Student: The target is a trafficking protein particle complex subunit from Heterotrichida.

Target sequence: MVYEFYIFNNVGNCLFYLNLRGTTPEKNPQDKQKLIFGMMHTMKSMCRKFSPQPISVSPFTSYVTDAYKLHILETSSGLNFVMFTHPDMMDQTHSLKWIYSTIYCTFVIRNPFYEPKKPITSVVFKQKLEEYLLTLAR

Starting binder: QTFHPEDFKDYLEFLKELFSKYFGDVSSREDDDGFYIEIEYNPPDDDGRKNRLELKFDYKNGTLIIRHIYSSNLEETLHLFKKIDKILDEYNR

In silico complex, binder last:
Amino acid sequence: MVYEFYIFNNVGNCLFYLNLRGTTPEKNPQDKQKLIFGMMHTMKSMCRKFSPQPISVSPFTSYVTDAYKLHILETSSGLNFVMFTHPDMMDQTHSLKWIYSTIYCTFVIRNPFYEPKKPITSVVFKQKLEEYLLTLAR
Amino acid sequence: QTFHPEDFKDYLEFLKELFSKYFGDVSSREDDDGFYIEIEYNPPDDDGRKNRLELKFDYKNGTLIIRHIYSSNLEETLHLFKKIDKILDEYNR
């Protein structure tokens, strides 16, 4: 079960957020988004240092707690796709790659009205992403 | 530029020993799937329950998976990761 989904640019601005667990408003959504980006950025940097040789791509893929599992994908365009799921959910790297290559590219990149680096407000993108995320198995 | 933890297990053992200087109980183990470093530590306000951070160096996919048992909150988790990051910087090249 997927709980939440975020898209961050490479400087930490949240371009998209989807909550699949309900409609309870986040009291300080920008503070939570800042913490998530900071945690992800620190984990990616820390995990690169576990290699004795310099590496350009962090080996970090997921962070699991009793309450949730965090899955990340850094896209070739420098975006960070972040998915929060049930802790027992299988690796979602393939799902994240599919979301980027198919849903994001079709409904955001190929949308002539989308302005790069700005929040994603496309209703079609949100609908297609939500439909897909709801189909993901445990 | 790829991550092959099976090729540098001696380095990972060194990192485990390094972490032992800063945390109370640090161990390592290996199975067919990977190399594991486990860090146990006491959270400040806990009545004896230990938090545990497990770093799984996955051989099959060449990835690093972090598992955190009895994690507190995002701010405390970020602080822990910054501490580990700093420890690695002090002993890095």

All structures and changes in binding discussed here are computational predictions, not experimental observations.

How does Y11T/F81L/R93N compare with the starting binder?

Tutor: It is predicted to be tolerated, with no real gain, so the starting binder remains the current lead. Binder Tyr11 hydrogen-bonds to the backbone of target Lys49 and rests against Phe50, Ser51 and Pro52, whereas threonine makes no lasting contact. Binder Leu81 keeps target Met43 and Met46 but loses Met39 and Tyr63, and position 93 stays off the interface. New contacts, such as binder Phe35 with target Phe50, may compensate.

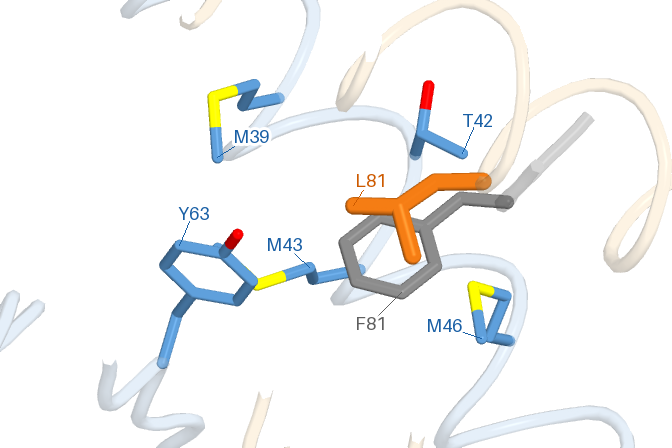
F81L beside target Met39, Thr42, Met43, Met46 and Tyr63, with the old side chain gray, the new one orange and target residues blue. The close-ups each come from a single predicted structure, whose polar contacts are dashed; the text goes by what most predictions agree on, which may be fewer bonds.

Student: What about S71N/T77E/F81Y?

Tutor: That design is predicted to be severely damaging. Binder Glu77 trades packing against target Met39 and Tyr63 for hydrogen bonds to Tyr63 and Tyr68. Binder Tyr81 keeps the old ring's neighbors and also hydrogen-bonds to target Tyr63, while position 71 stays peripheral. Burying a charge and a hydroxyl near methionines may cost more than those bonds repay.

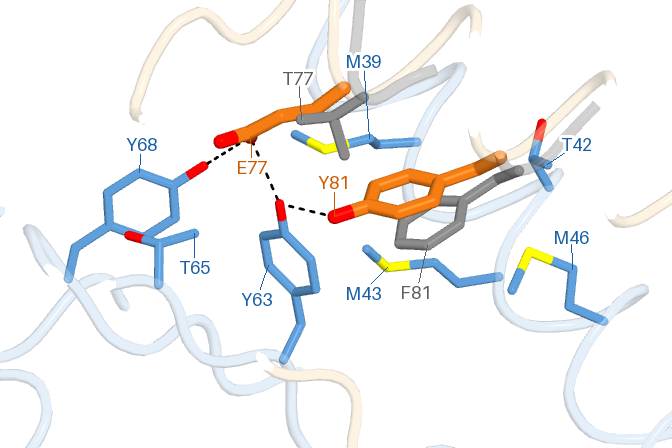
F81Y and T77E with target Met39, Met43, Met46, Tyr63 and Tyr68.

Student: How does F8Q fare?

Tutor: It is predicted to be tolerated, leaving the current lead in place. Binder Phe8 lies in a loop against target Ser51 and Pro52, and glutamine lets go of both. That contact seems dispensable, perhaps because binder Phe3 moves onto the proline.

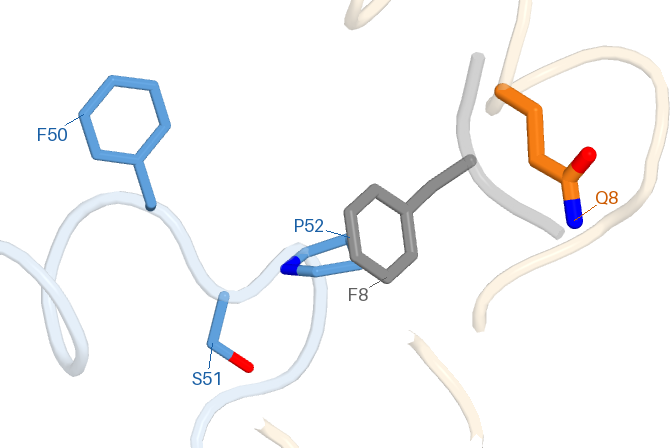
F8Q near target Phe50, Ser51 and Pro52.

Student: And L12Q?

Tutor: This too is predicted to be tolerated, but it is not kept. Binder Leu12, in the first helix, only grazes target Phe50, so little appears to be lost when glutamine makes no lasting contact.

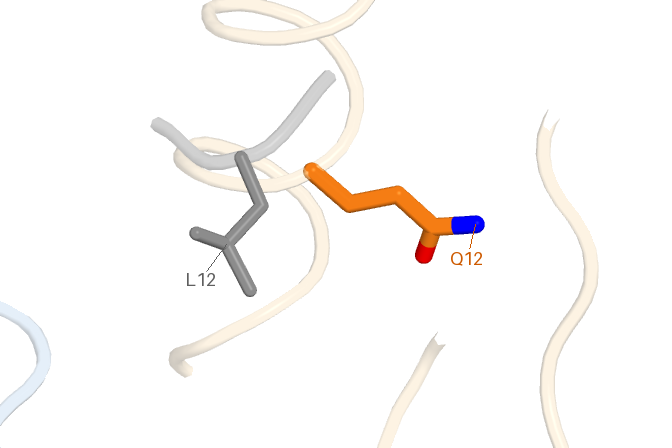
L12Q with the old binder laid onto the new pose and no target residue close enough to draw.

Student: What happens with Y11F/L15M/L64A?

Tutor: The combination is computed to be unfavorable. Binder Leu64, on the fourth strand, touches target Cys47, Phe50 and Pro59 and forms backbone hydrogen bonds with Pro59 and Thr61. Alanine retains only Cys47 and Phe50. Binder Phe11 lacks the hydroxyl for bonding to target Lys49, and binder Met15 leaves target Phe50. Any of these losses could contribute.

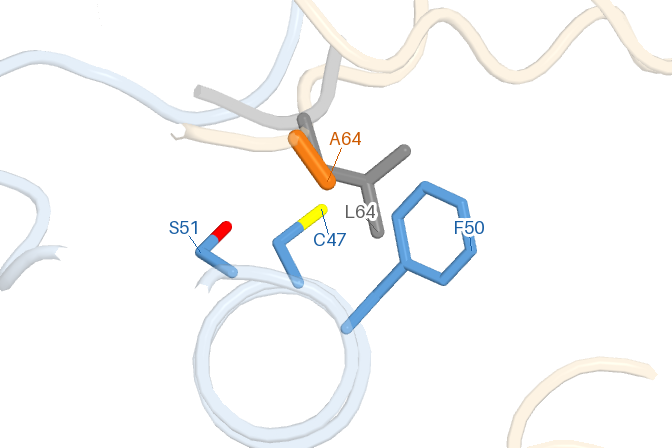
L64A near target Cys47, Phe50 and Ser51, with the old binder laid onto the new pose.

Student: What does L88G do?

Tutor: It is predicted to be damaging. Binder Leu88, in the second helix, leans on target Lys49 and Phe50. Glycine hardly reaches them, and the binder shifts position. The missing nonpolar side chain is a likely cause, and glycine may also loosen the helix.

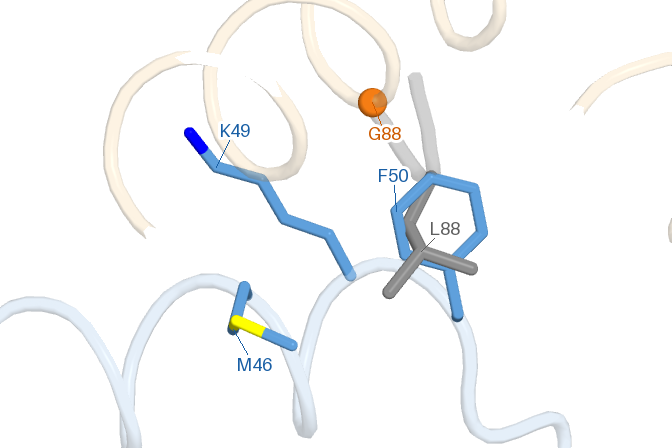
L88G beside target Met46, Lys49 and Phe50.

Student: How about L15R/L74S/N92E?

Tutor: This is computed to be strongly unfavorable. Binder Leu74 covers target Leu35 and Met39, but serine reaches only Leu35. Binder Arg15 stays against target Phe50 and bonds to the Lys49 backbone, while binder position 92 loses a faint contact with that lysine. Polar replacements for the leucines plausibly suit these greasy surfaces poorly, though their effects are not separated here.

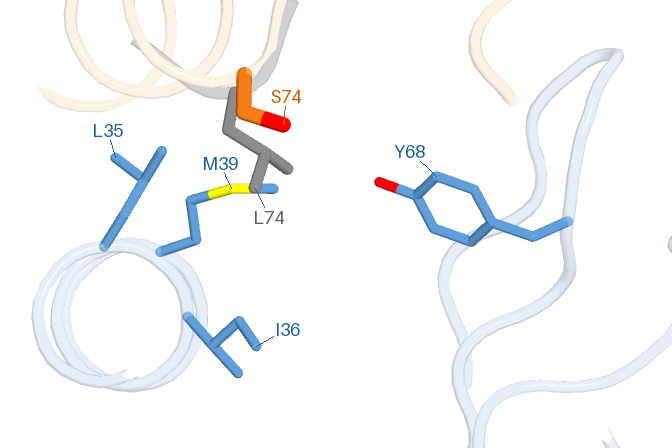
L74S with target Leu35, Ile36, Met39 and Tyr68.

Student: What is the prediction for D85T?

Tutor: The mutation is computed to be unfavorable. Binder Asp85, in the second helix, forms a salt bridge with target Lys49 and touches Met46. Threonine lies against the lysine but cannot pair with its charge, which suggests that an acid is useful here.

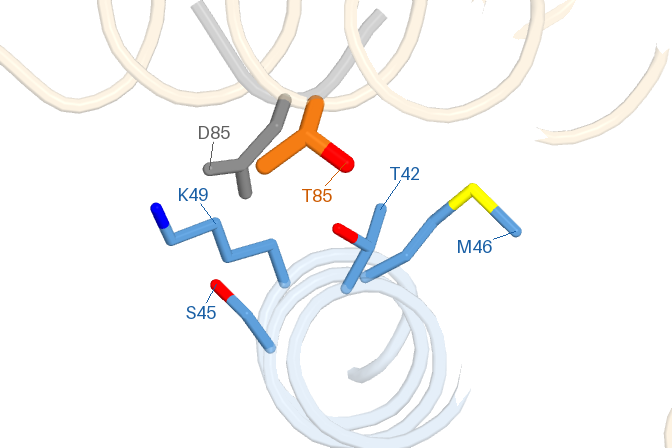
D85T near target Thr42, Ser45, Met46 and Lys49.

Student: And F81M?

Tutor: It is predicted to be damaging. Binder Phe81 nestles among target Met39, Met43, Met46 and Tyr63. Methionine gains Thr42 but gives up Met39 and Tyr63, so a rigid ring may fill the site better. Yet leucine loses the same partners in the tolerated Y11T/F81L/R93N design, so those contacts are not the whole explanation.

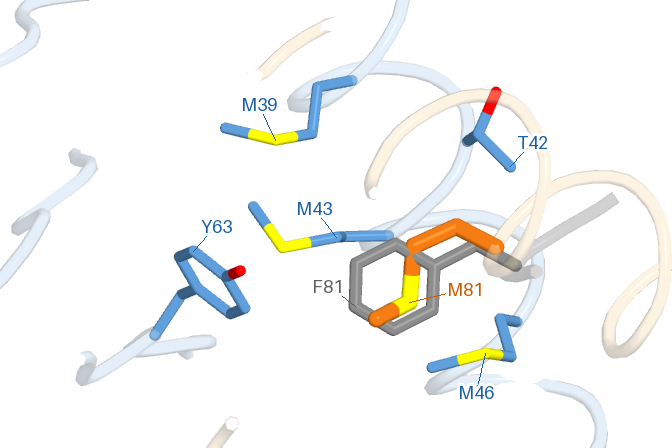
F81M among target Met39, Thr42, Met43, Met46 and Tyr63.

Student: Where does T2I/L15E/R67H land?

Tutor: It is predicted to be highly damaging. Binder Glu15 still meets target Phe50, but a carboxylate is probably a poor replacement for leucine beside that ring. Binder His67 only brushes target Val64, where arginine sits snugly, and binder position 2 loses a marginal contact with target Ile55. The charge is a suspect, though it is not tested alone.

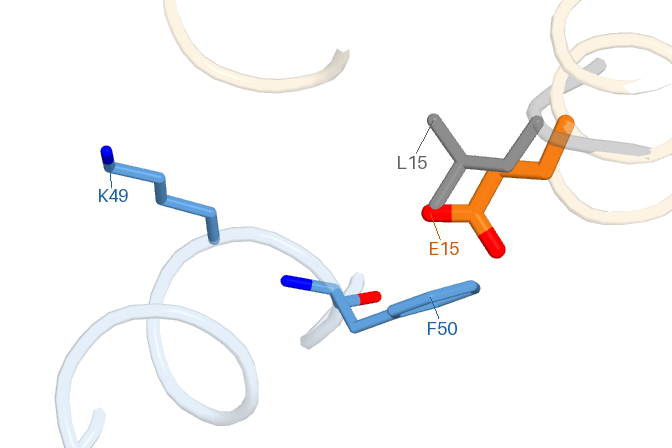
L15E beside target Lys49 and Phe50.

Student: What comes of F3H/L64M/D85M?

Tutor: The design is computed to be very unfavorable. Binder Met64 keeps only target Phe50 and loses the backbone pairing with Pro59 and Thr61. Binder Met85 touches target Ser45, Met46 and Lys49, but without a salt bridge. Binder position 3 also leaves target Ser51 and Pro59, though that happens in tolerated designs too, so the other losses look more telling.

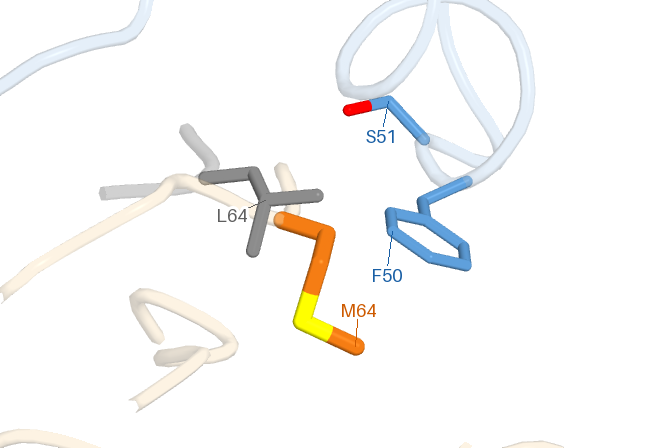
L64M near target Phe50 and Ser51, with the old binder laid onto the new pose.

Student: And F3L/L64F/I84A?

Tutor: It is predicted to be severely damaging, so the starting binder is still the current lead. Binder Phe64 contacts target Cys47, Phe50 and Ser51, but again the backbone bonds disappear, perhaps because the ring pushes the strand away. Binder Leu3 only skims target Gln53, and binder Ala84 still meets target Met46 with a smaller side chain. Each mutation's share is unknown.

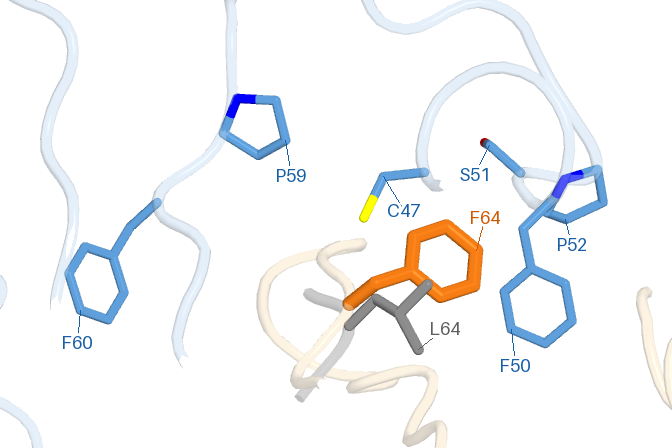
L64F with target Cys47, Phe50, Ser51, Pro52, Pro59 and Phe60.

Student: What does L74M do?

Tutor: It is predicted to be advantageous, and this design becomes the current lead. Binder Met74, in the second helix, keeps leucine's contacts with target Leu35 and Met39 and extends to Tyr68 and Phe84. A longer, flexible side chain seems to reach further into this hydrophobic patch. Nearby, binder Leu78 gains target Leu35, while binder Thr77 and Phe81 lose target Met39.

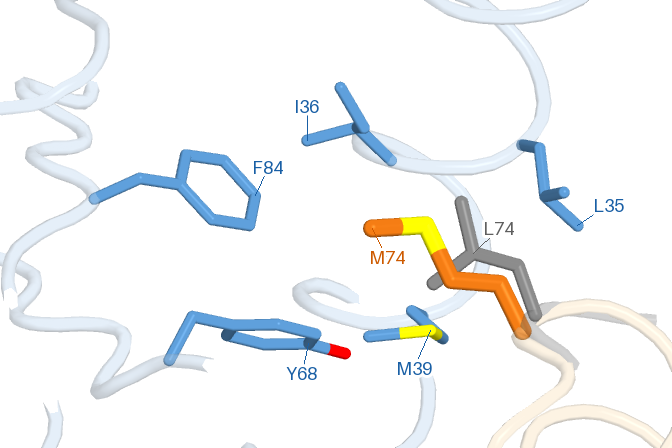
L74M with target Leu35, Ile36, Met39, Tyr68 and Phe84.

Student: How does F8W/L64V/T77S do on that background?

Tutor: It is computed to be favorable, so these mutations join L74M in the current lead. Binder Trp8 still rests on target Ser51 and Pro52. Binder Val64 preserves leucine's packing and backbone bonds, and valine generally suits strands. Binder Ser77 keeps the hydrogen bond to target Tyr63 that threonine makes in the L74M design, with less packing. Elsewhere, binder Met74 gains target Ile36, and binder Asp85 bonds to target Ser45. No single mutation can take the credit.

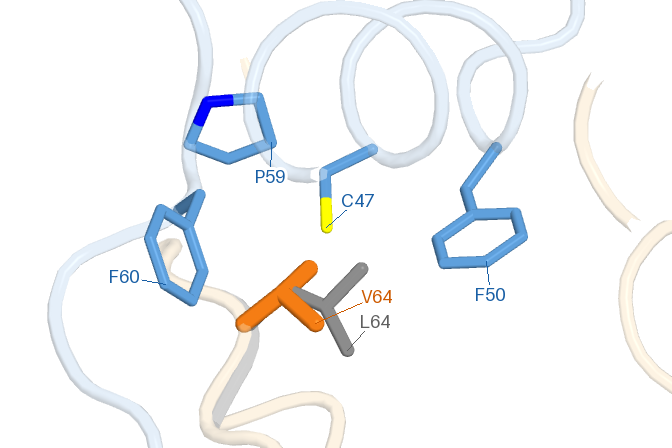
L64V with target Cys47, Phe50, Pro59 and Phe60.

Student: What about V64Y?

Tutor: Against the new current lead, it is predicted to be damaging. Binder Tyr64 keeps the backbone bonds and target Cys47, reaches Ile55 and Phe60, and hydrogen-bonds to Ser51. However, it gives up valine's packing against target Phe50 and Pro59. The site appears to prefer a compact side chain, even when a larger one finds new partners.

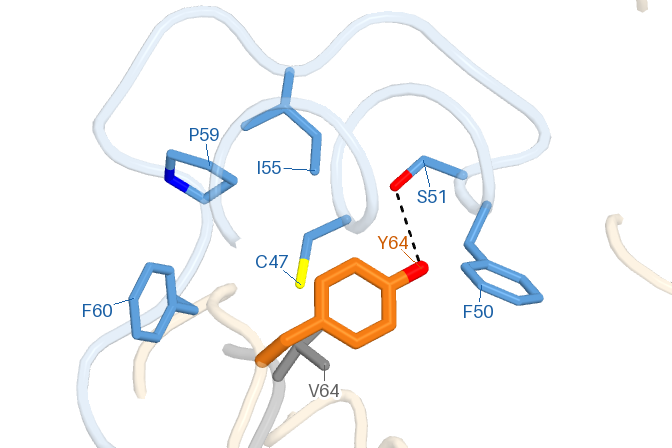
V64Y among target Cys47, Phe50, Ser51, Ile55, Pro59 and Phe60.

Student: And L15R by itself?

Tutor: That mutation is computed to be unfavorable. As before, binder Arg15 retains target Phe50 and adds a hydrogen bond to the Lys49 backbone. The bond probably fails to offset placing a charge in the nonpolar cluster around that ring, a reading that also fits the design containing L15E.

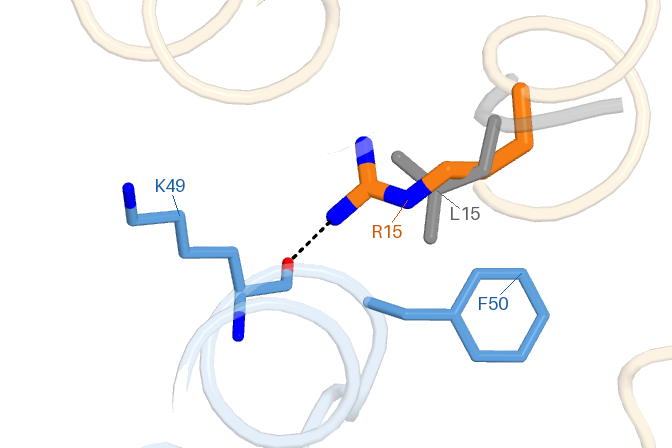
L15R beside target Lys49 and Phe50.

Student: How does D89E fare?

Tutor: It is predicted to be tolerated, and the current lead keeps its aspartate. Binder Asp89 forms a salt bridge with target Lys49, whereas glutamate makes only glancing contact. This bridge seems expendable, possibly because binder Asp85 already pairs with the same lysine.

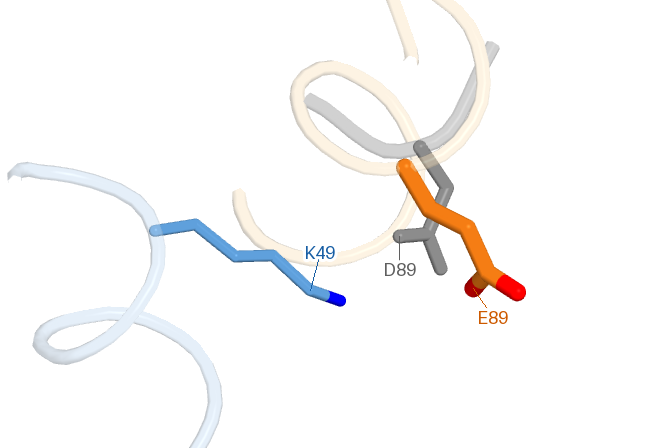
D89E near target Lys49.

Student: What happens with V64Y/R67E/H68Y?

Tutor: These fourth-strand mutations are computed to be strongly unfavorable. Binder Tyr64 hydrogen-bonds to the target backbone at Phe50 and Ser51 but loses the pairing with Thr61. Binder Glu67 scarcely reaches target Val64. Replacing binder His68 removes its hydrogen bond to target Tyr63 and its backbone bond to target Val64. The setback exceeds that of V64Y alone, suggesting a further cost from disrupted strand pairing.

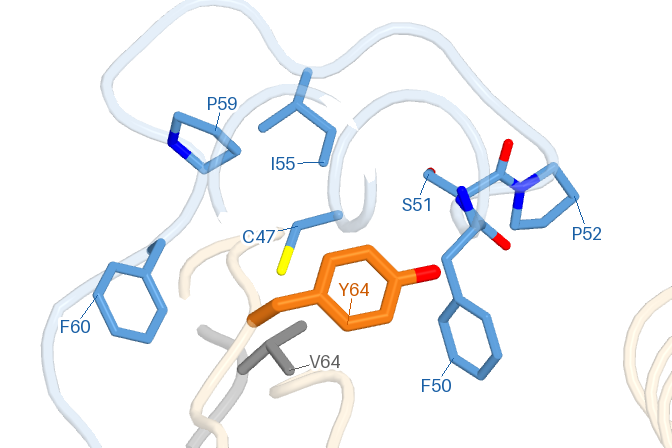
V64Y with target Cys47, Phe50, Ser51, Pro52, Ile55, Pro59 and Phe60.

Student: What does Y11T do alone?

Tutor: It is predicted to be damaging. Binder Thr11 touches only target Pro52, losing tyrosine's contacts with Phe50 and Ser51 and its bond to the Lys49 backbone. Threonine is presumably too short to do both jobs. The same mutation appears in the tolerated Y11T/F81L/R93N design, so its cost seems to depend on the surrounding sequence.

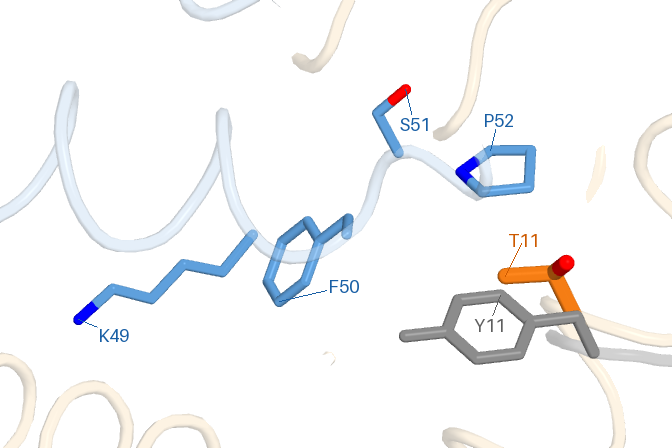
Y11T near target Lys49, Phe50, Ser51 and Pro52.

Student: Which design comes out best overall?

Tutor: The one carrying F8W/L64V/L74M/T77S. It is predicted to be advantageous relative to the start, and its interface is modelled with confidence.

Final binder: QTFHPEDWKDYLEFLKELFSKYFGDVSSREDDDGFYIEIEYNPPDDDGRKNRLELKFDYKNGTVIIRHIYSSNMEESLHLFKKIDKILDEYNR

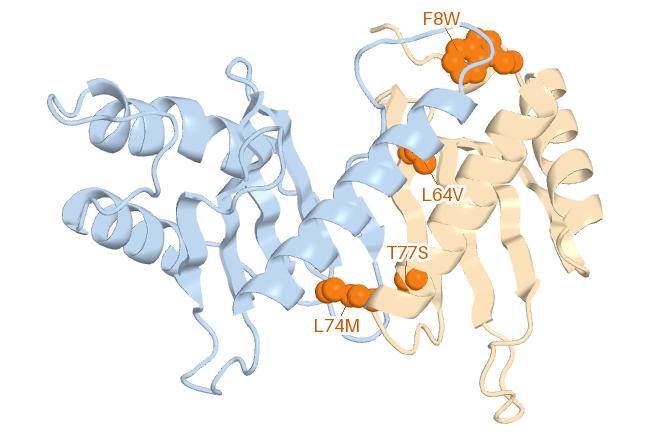
The whole final complex, with the target pale blue, the binder pale orange and side chains that differ from the start as orange spheres.

Student: So what does this target want from a binder?

Tutor: The predictions favor a binder strand, through positions 64, 66 and 68, that pairs with the target backbone from Pro59 to Val64. Binder position 64 does best with valine or leucine; designs with alanine, methionine or an aromatic ring there all fare worse.

They also favor nonpolar cover for the target's helical face. Binder Tyr11, Leu15 and Leu88 help enclose target Phe50, with the tyrosine also bonding to the neighboring backbone. Binder Phe81 sets a ring among the target methionines, and the long, flexible binder Met74 spans target Leu35, Met39, Tyr68 and Phe84.

The favored polar contacts pair binder Asp85 with target Lys49, and binder His68 and a small hydroxyl residue at 77 with target Tyr63. Binder positions 8, 12 and 89 appear more forgiving. The predictions argue against a charge at 15, glycine at 88, losing the acid at 85, and new side-chain hydrogen bonds that come at the expense of hydrophobic fit or backbone pairing.